Side-chain substitutions in a nanobody directed at an NFACT RNA-binding domain

The target is an NFACT RNA-binding domain-containing protein from a viral metagenome, and the sequence studied may be a single domain of it. Its site combines helices, strands and loops, with hydrophobic side chains alongside several acidic ones. The binder is a 125-residue nanobody with three binding loops, CDR1 to CDR3.

Target sequence: MTFDYIFIIINIMTNFPTIIIGKNAKDNWRILEEACEDDLWFHVKDESSSYVIIENDYKTAITDEDIEEAAQICKQHSKLRDKKRVHINWLPVKYVKKGKMVGQAIMKKEPNTMRV

Starting nanobody: EVQLVESGGGLVQPGGSLRLSCAASGFLSSLSIMAWFRQAPGKEREGVSGIIVRDGITYYADSVKGRFTISSDNAKNTVYLQMNSLRPEDTAVYYCARFIPVRIGDEVIPYMDYWGKGTLVTVSS

Folding the sequences together gives this model.
């Protein structure tokens, strides 16, 4: 199956992928806690979704294309995956803190928004 | 959205060389893996080679190591497969593909794969 060959290539080539997705509310908080302050955090506006993190390695600039890819992945891991023109918020991790309920995030600044 | 267009296929004699190109249009993230797959008649599609756009790390299937070289020209959003010392068993439709490797939990999985239409390579006398 074509998918199996894709997994083989990916697992051989990458040990530490730059993009990380939360599996569930608890995992969303875990990946946020583990992230560095300048990593980028992505979340669907006004809806439940997985967190998506782009790790900042300080060697290669995160491009607009990278941000768009992460935003599309974030949409794909939400209830809005089949909708048009979904708004995705993103911020450096340093401006995101945990809320009261597991998986809740509080943004300390007005977020950047991308429509996907 | 990314569109991939392969070119460079054709008929070549055993021992000959071809260079395949894969031009990507649209926005191509630096986080991409660009890869070549091939499918011979009656066989399943198999991975041939891959390259991580950002850092240039490469992969080659054992059957092509030492004969094929993958490279990229990131300014042109183009990936190349230089195929040397071609053999009849290399006859196949060659596909260019793009994936984003992503970690979710303990797994690394591909996201947002795009595939070209393929280019035919025939190695025959």
């Amino acid at each position: 199956m074509t998918f199996d060959y894709i997994f083989i290539i990916i697992n051989i080539m990458t040990n530490f992928p730059t993009i990380i997705i939360g599996k569930n509310a608890k995992d969303n908080w875990r990946i946020l806690e583990e992230a560095c302050e300048d990593d980028l955090w992505f979340h669907v506006k006004d809806e439940s979704s997985s967190y998506v993190i782009i790790e900042n390695d300080y060697k290669t600039a995160i491009t607009d294309e990278d941000i768009e890819e992460a935003a599309q992945i974030c949409k794909q891991h939400s209830k809005l995956r089949d909708k048009k023109r979904v708004h995705i918020n993103w911020l450096p991790v340093k401006y995101v803190k945990k809320g009261k309920m597991v998986g809740q995030a509080i943004m300390k600044k007005e977020p950047n928004t991308m429509r996907v | 959205e990314v569109q991939l267009v392969e070119s460079g296929g054709g008929l070549v004699q055993p021992g000959g060389s071809l260079r395949l190109s894969c031009a990507a249009s649209g926005f191509l993230s630096s986080l991409s893996i660009m890869a070549w797959f091939r499918q011979a008649p009656g066989k399943e599609r198999e991975g041939v080679s891959g390259i991580i756009v950002r850092d240039g790390i490469t992969y080659y299937a054992d059957s092509v190591k030492g004969r094929f070289t993958i490279s990229s020209d990131n300014a042109k959003n183009t990936v190349y497969l230089q195929m040397n010392s071609l053999r009849p068993e290399d006859t196949a439709v060659y596909y260019c593909a793009r994936f984003i490797p992503v970690r979710i939990g303990d797994e690394v999985i591909p996201y947002m794969d795009y595939w070209g239409k393929g280019t035919l390579v025939t190695v025959s006398s």

All structures and outcomes are computed, with effects on binding predicted from modelled interfaces rather than measured. Residues are numbered sequentially along each chain, without an antibody numbering scheme. Each variant is made from, and compared with, the reference: the best design so far, initially the starting nanobody.

(1) With valine in place of Ile52 in CDR2, predicted binding is essentially unchanged. The isoleucine only grazes the target's Met13, whereas the shorter valine rests against its Phe16 in a shifted pose. Binder Ile33 and Tyr59 lose the target's Met13 and Ile12, while Ile33 and Phe99 find new partners in the target's first helix. These hydrophobic exchanges appear to cancel, and the reference stands.

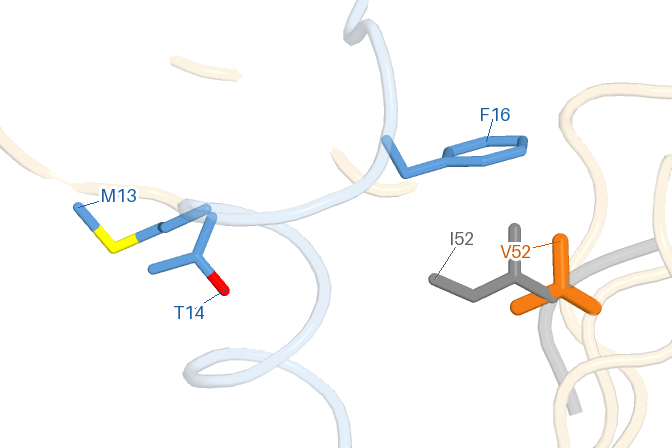
Valine in place of Ile52 near Met13, Thr14 and Phe16, with the old side chain gray, the new one orange and target residues blue. Only one of the repeated predictions is pictured each time, with dashes for its possible hydrogen bonds; a bond that most other predictions lack is treated as absent in the text.

(2) Phenylalanine in place of Ser29 in CDR1, together with tryptophan in place of Tyr111 in CDR3, weakens the modelled interaction. Ser29 hydrogen-bonds to the target's Asp66 and lies against its Glu69; phenylalanine has no hydroxyl and makes no lasting contact. Tryptophan keeps the target's Ile73 and His77 and reaches Gln76, but gives up Ile21 and the hydrogen bond to His77. Binder Met112 also leaves the target's Gln72 and Ile73. Either substitution could be responsible, and neither is kept.

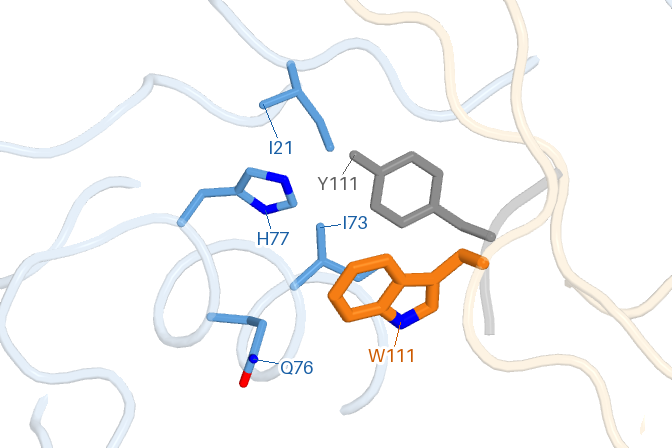
Tryptophan in place of Tyr111, with the target's Ile21, Ile73, Gln76 and His77.

(3) Threonine in place of Ile57 in CDR2 leaves the modelled interface about as good as before. Neither side chain contacts the target consistently, which may explain why the added polarity is tolerated. The pose shifts, trading some hydrophobic contacts along the target's first helix, but the reference is retained.

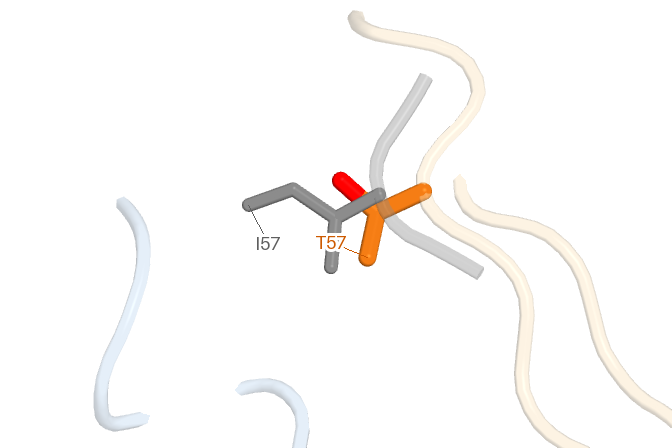
Threonine in place of Ile57, with no target residue near enough to be drawn.

(4) A variant with leucine in place of Ile104 and histidine in place of Val108, both in CDR3, is predicted to bind about as well as the reference. Leucine preserves the packing against the target's Ile21 and Lys23, while position 108 moves from the target's Ile10 to Met13 and Pro17. Binder Arg103 and Asp106 gain salt bridges to the target's Glu34 and Arg30, and binder Gly105 a backbone hydrogen bond to Ile21, although binder Ile33 loses Met13. The added polar contacts bring no net advantage, and the pair is set aside.

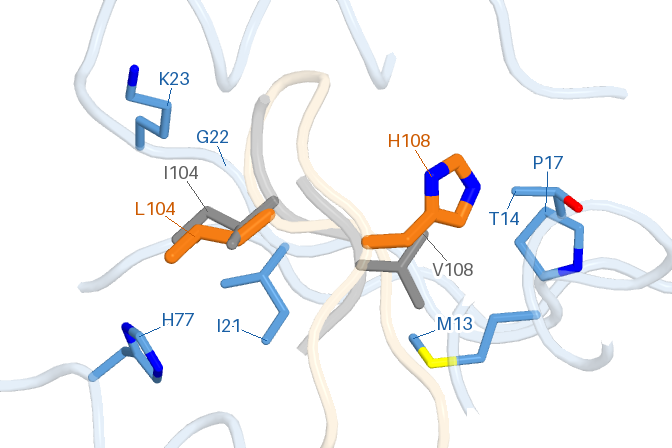
Leucine in place of Ile104 and histidine in place of Val108, near target residues including Met13, Pro17, Ile21 and Lys23.

(5) When glutamine stands in place of Arg54 in CDR2 and tyrosine in place of Arg98 in CDR3, the modelled interface deteriorates. The arginines form salt bridges with the target's Asp57 and Glu69, respectively. Glutamine retains only the packing against the target's Thr60, and tyrosine has no stable partner. Removing positive charge opposite an acidic surface is a plausible cause, though the two losses cannot be weighed separately. Both arginines stay.

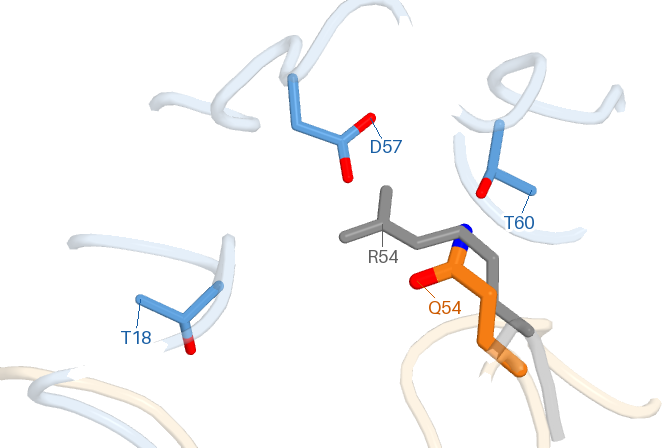
Glutamine in place of Arg54, with the target's Thr18, Asp57 and Thr60.

(6) Asparagine in place of Ser30 in CDR1 and alanine in place of Tyr114 in CDR3 make little difference to predicted binding. Position 30 keeps its backbone hydrogen bond to the target's Asp66 but loses the side-chain one, and binder Ser29 also loses its bond to that aspartate. Position 114 has no regular contact before or after. The serine bonds thus seem individually less critical than their proximity to Asp66 suggests. The reference is unchanged.

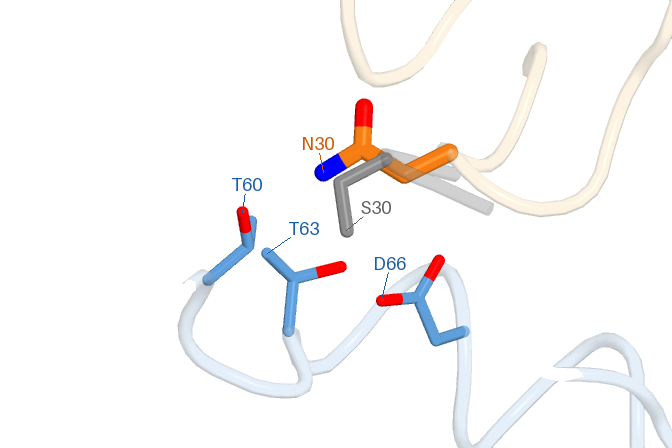
Asparagine in place of Ser30, with the target's Thr60, Thr63 and Asp66.

(7) With proline in place of Leu31 in CDR1, the nanobody is predicted to bind far more weakly. Leucine packs against the target's Ile19 and Asp66, whereas proline merely brushes its Thr18. A hydrogen bond from binder Ser30 to Asp66 also disappears. Proline has a short reach, lacks an amide hydrogen and restricts the backbone, so it probably both removes packing and distorts the loop. Leucine is retained.

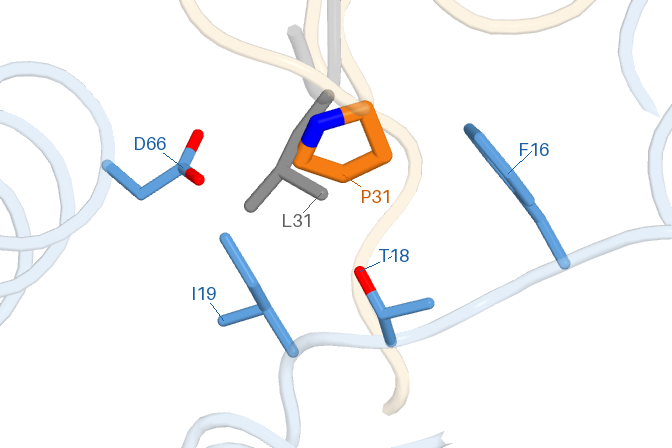
Proline in place of Leu31, with the target's Phe16, Thr18, Ile19 and Asp66.

(8) Threonine in place of Gly105 in CDR3 gives a weaker modelled interaction. Both residues make only glancing contact with the target's Ile21, Lys23 and Asp27, to which threonine adds Arg30, but neighbouring binder Ile104 loses its packing against Lys23. A branched side chain may disfavor a loop shape that glycine permits. The substitution is discarded.

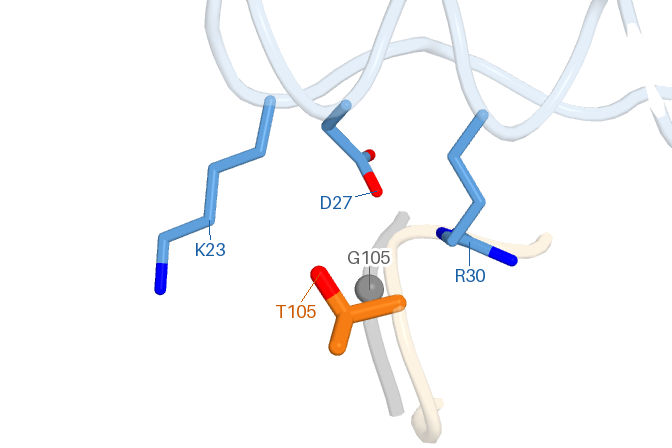
Threonine in place of Gly105, with the target's Lys23, Asp27 and Arg30.

(9) The CDR3 variant with isoleucine in place of Phe99 and phenylalanine in place of Arg103 is predicted to bind worse. Position 99 loses its slight contact with the target's Ile10. Position 103 keeps its backbone hydrogen bonds to the target's Ile19 and Ile21, but exchanges packing on Pro17 and Ile20 for Thr18. Binder Tyr111 also loses the target's Ile21, and Met112 its Gln72 and Ile73. Any relief of repulsion between Arg103 and the target's nearby Arg30 is apparently outweighed, and neither substitution is adopted.

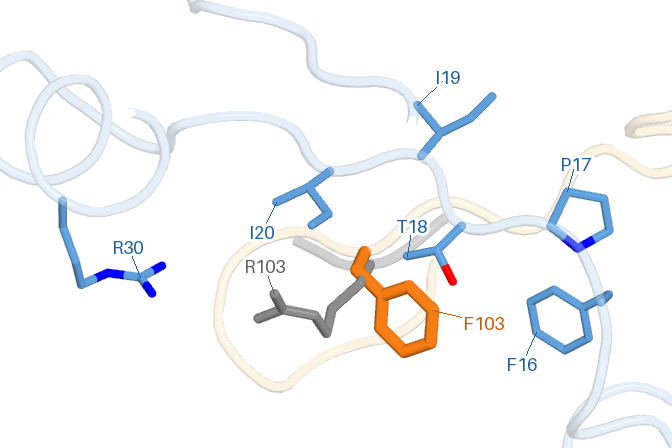
Phenylalanine in place of Arg103, with the target's Phe16 to Ile20 and Arg30.

(10) With valine in place of Ile100 in CDR3, the modelled interface improves. Both side chains pack against the target's Glu69, so the contacts do not explain the gain. Valine is shorter by one carbon and may simply fit more easily. This variant becomes the reference.

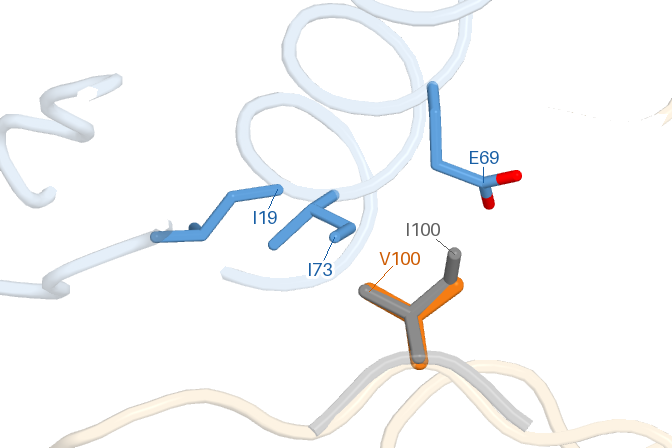
Valine in place of Ile100, with the target's Ile19, Glu69 and Ile73.

(11) Valine in place of Ile109 in CDR3 yields a nanobody predicted to bind more weakly. Isoleucine packs against the target's Phe7, which valine scarcely reaches. Binder Ile33 and Ile52 also lose the target's Met13, and binder Pro101 its Thr14. Here the extra carbon seems to support useful hydrophobic contact, and Ile109 stays.

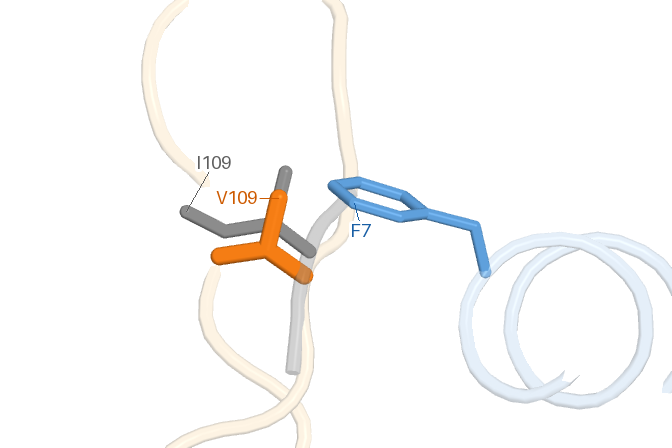
Valine in place of Ile109, with the target's Phe7.

(12) Isoleucine in place of both Phe99 and Val102 in CDR3 causes the modelled interface to deteriorate. In the current reference, Phe99 packs against the target's Ile6 and Ile10; its replacement only skims Tyr5 and Ile9. Position 102 keeps the target's Ile21 but loses Ile19, and the pose shifts. Both variants containing Ile99 fare worse, which casts suspicion on it, but each carries a second substitution. The pair is dropped.

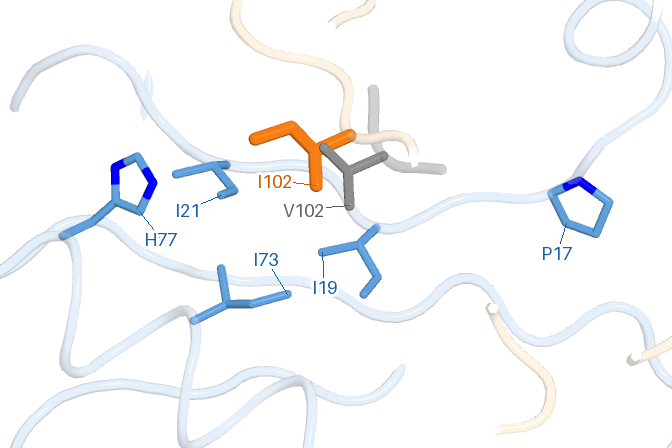
Isoleucine in place of Val102, with the target's Pro17, Ile19, Ile21, Ile73 and His77.

(13) With tyrosine in place of Ile52 in CDR2 and serine in place of Tyr111 in CDR3, the nanobody is predicted to bind more tightly. Position 52 exchanges packing on the target's Met13 for a hydrogen bond to its Thr18. Serine gives up the packing of Tyr111 and its hydrogen bond to the target's His77, remaining only loosely near Ile73 and His77. Binder Ser29 switches its hydrogen bond from the target's Asp66 to Glu69, and binder Phe99 moves from Ile6 to Ile9. The Thr18 bond may contribute, but neither substitution is tested alone. Both pass into the new reference.

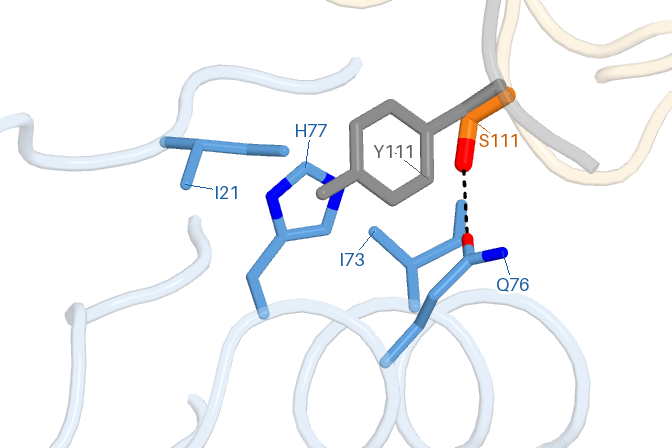
Serine in place of Tyr111, with the target's Ile21, Ile73, Gln76 and His77.

(14) Valine in place of Ile57 in CDR2 has no appreciable effect on the modelled interaction. Valine packs against the target's Ile12, where isoleucine has no consistent contact. As with threonine, the position appears tolerant, and the reference is kept.

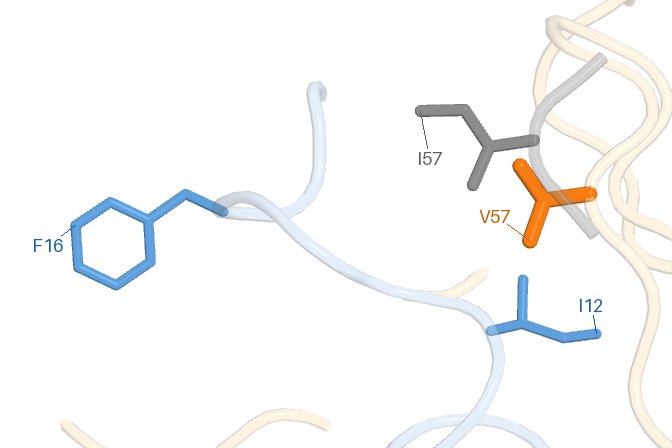
Valine in place of Ile57, with the target's Ile12 and Phe16.

(15) Given arginine in place of Leu31 in CDR1 and leucine in place of Val100 in CDR3, the binder is predicted to bind worse. Arginine keeps the target's Ile19, forms a salt bridge with Asp66 and hydrogen-bonds to Thr18 and the Glu55 backbone, but loses Glu69. Position 100 trades the target's Ile73 for Ile19. Binder Ser30 loses its backbone bond to Asp66, and Ser29 returns from Glu69 to Asp66. The cost of burying a charge, or crowding at position 100, could outweigh the new bonds. Neither substitution is carried forward.

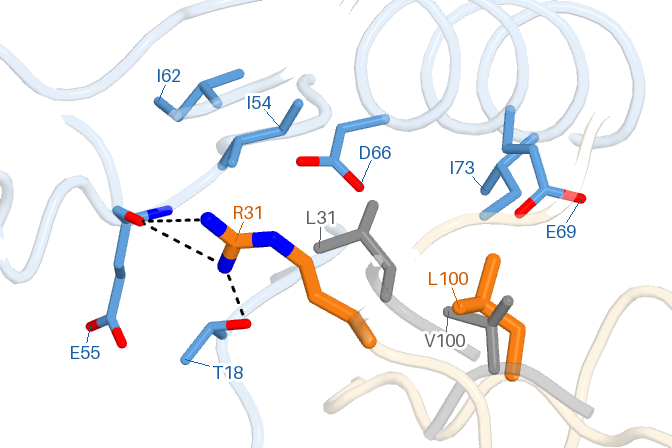
Arginine in place of Leu31 and leucine in place of Val100, near target residues including Thr18, Glu55, Asp66, Glu69 and Ile73.

(16) Alanine in place of Asp113 in CDR3 leaves predicted binding much the same. Neither residue engages the target steadily, so the lost charge probably matters little. The reference stands.

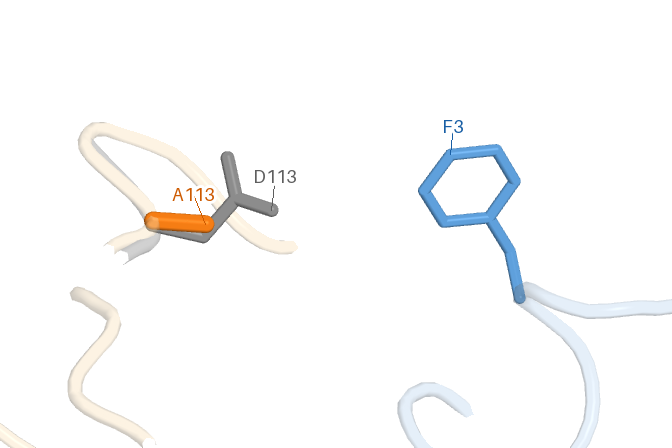
Alanine in place of Asp113, with the target's Phe3.

The best design overall is variant 13, which carries Tyr52, Val100 and Ser111. It is predicted to bind better than the starting nanobody, and its interface is modelled with confidence.

Final nanobody: EVQLVESGGGLVQPGGSLRLSCAASGFLSSLSIMAWFRQAPGKEREGVSGIYVRDGITYYADSVKGRFTISSDNAKNTVYLQMNSLRPEDTAVYYCARFVPVRIGDEVIPSMDYWGKGTLVTVSS

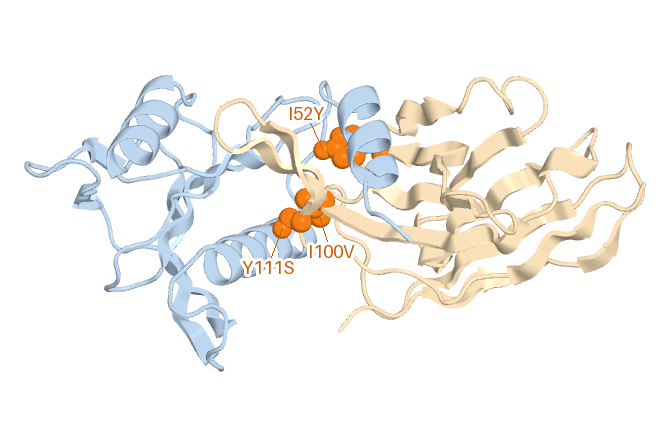
The final complex, with the target pale blue, the binder pale orange and side chains that differ from the start as orange spheres.

The predictions favor a binder that covers the target's Ile19, Ile21 and Ile73 with aliphatic side chains: leucine at 31 and valine at 100 and 102, with isoleucine or leucine at 104. Binder Arg103 pairs its backbone with the target's Ile19 and Ile21, while Phe99 meets the first helix. The target's acidic Asp57, Asp66 and Glu69 are matched by arginines at 54 and 98 and small hydrogen-bonding residues at 29 and 30. Tyrosine at 52, bonded to the target's Thr18, is favored in combination with serine at 111, whereas positions 57, 113 and 114 appear permissive.

The models argue most strongly against proline at 31, and also against threonine at 105, shortening Ile109, and removing both arginines that face the acidic surface. They suggest caution in replacing Phe99 or enlarging Val100. Additional hydrogen bonds and salt bridges do not by themselves improve predicted binding at this site.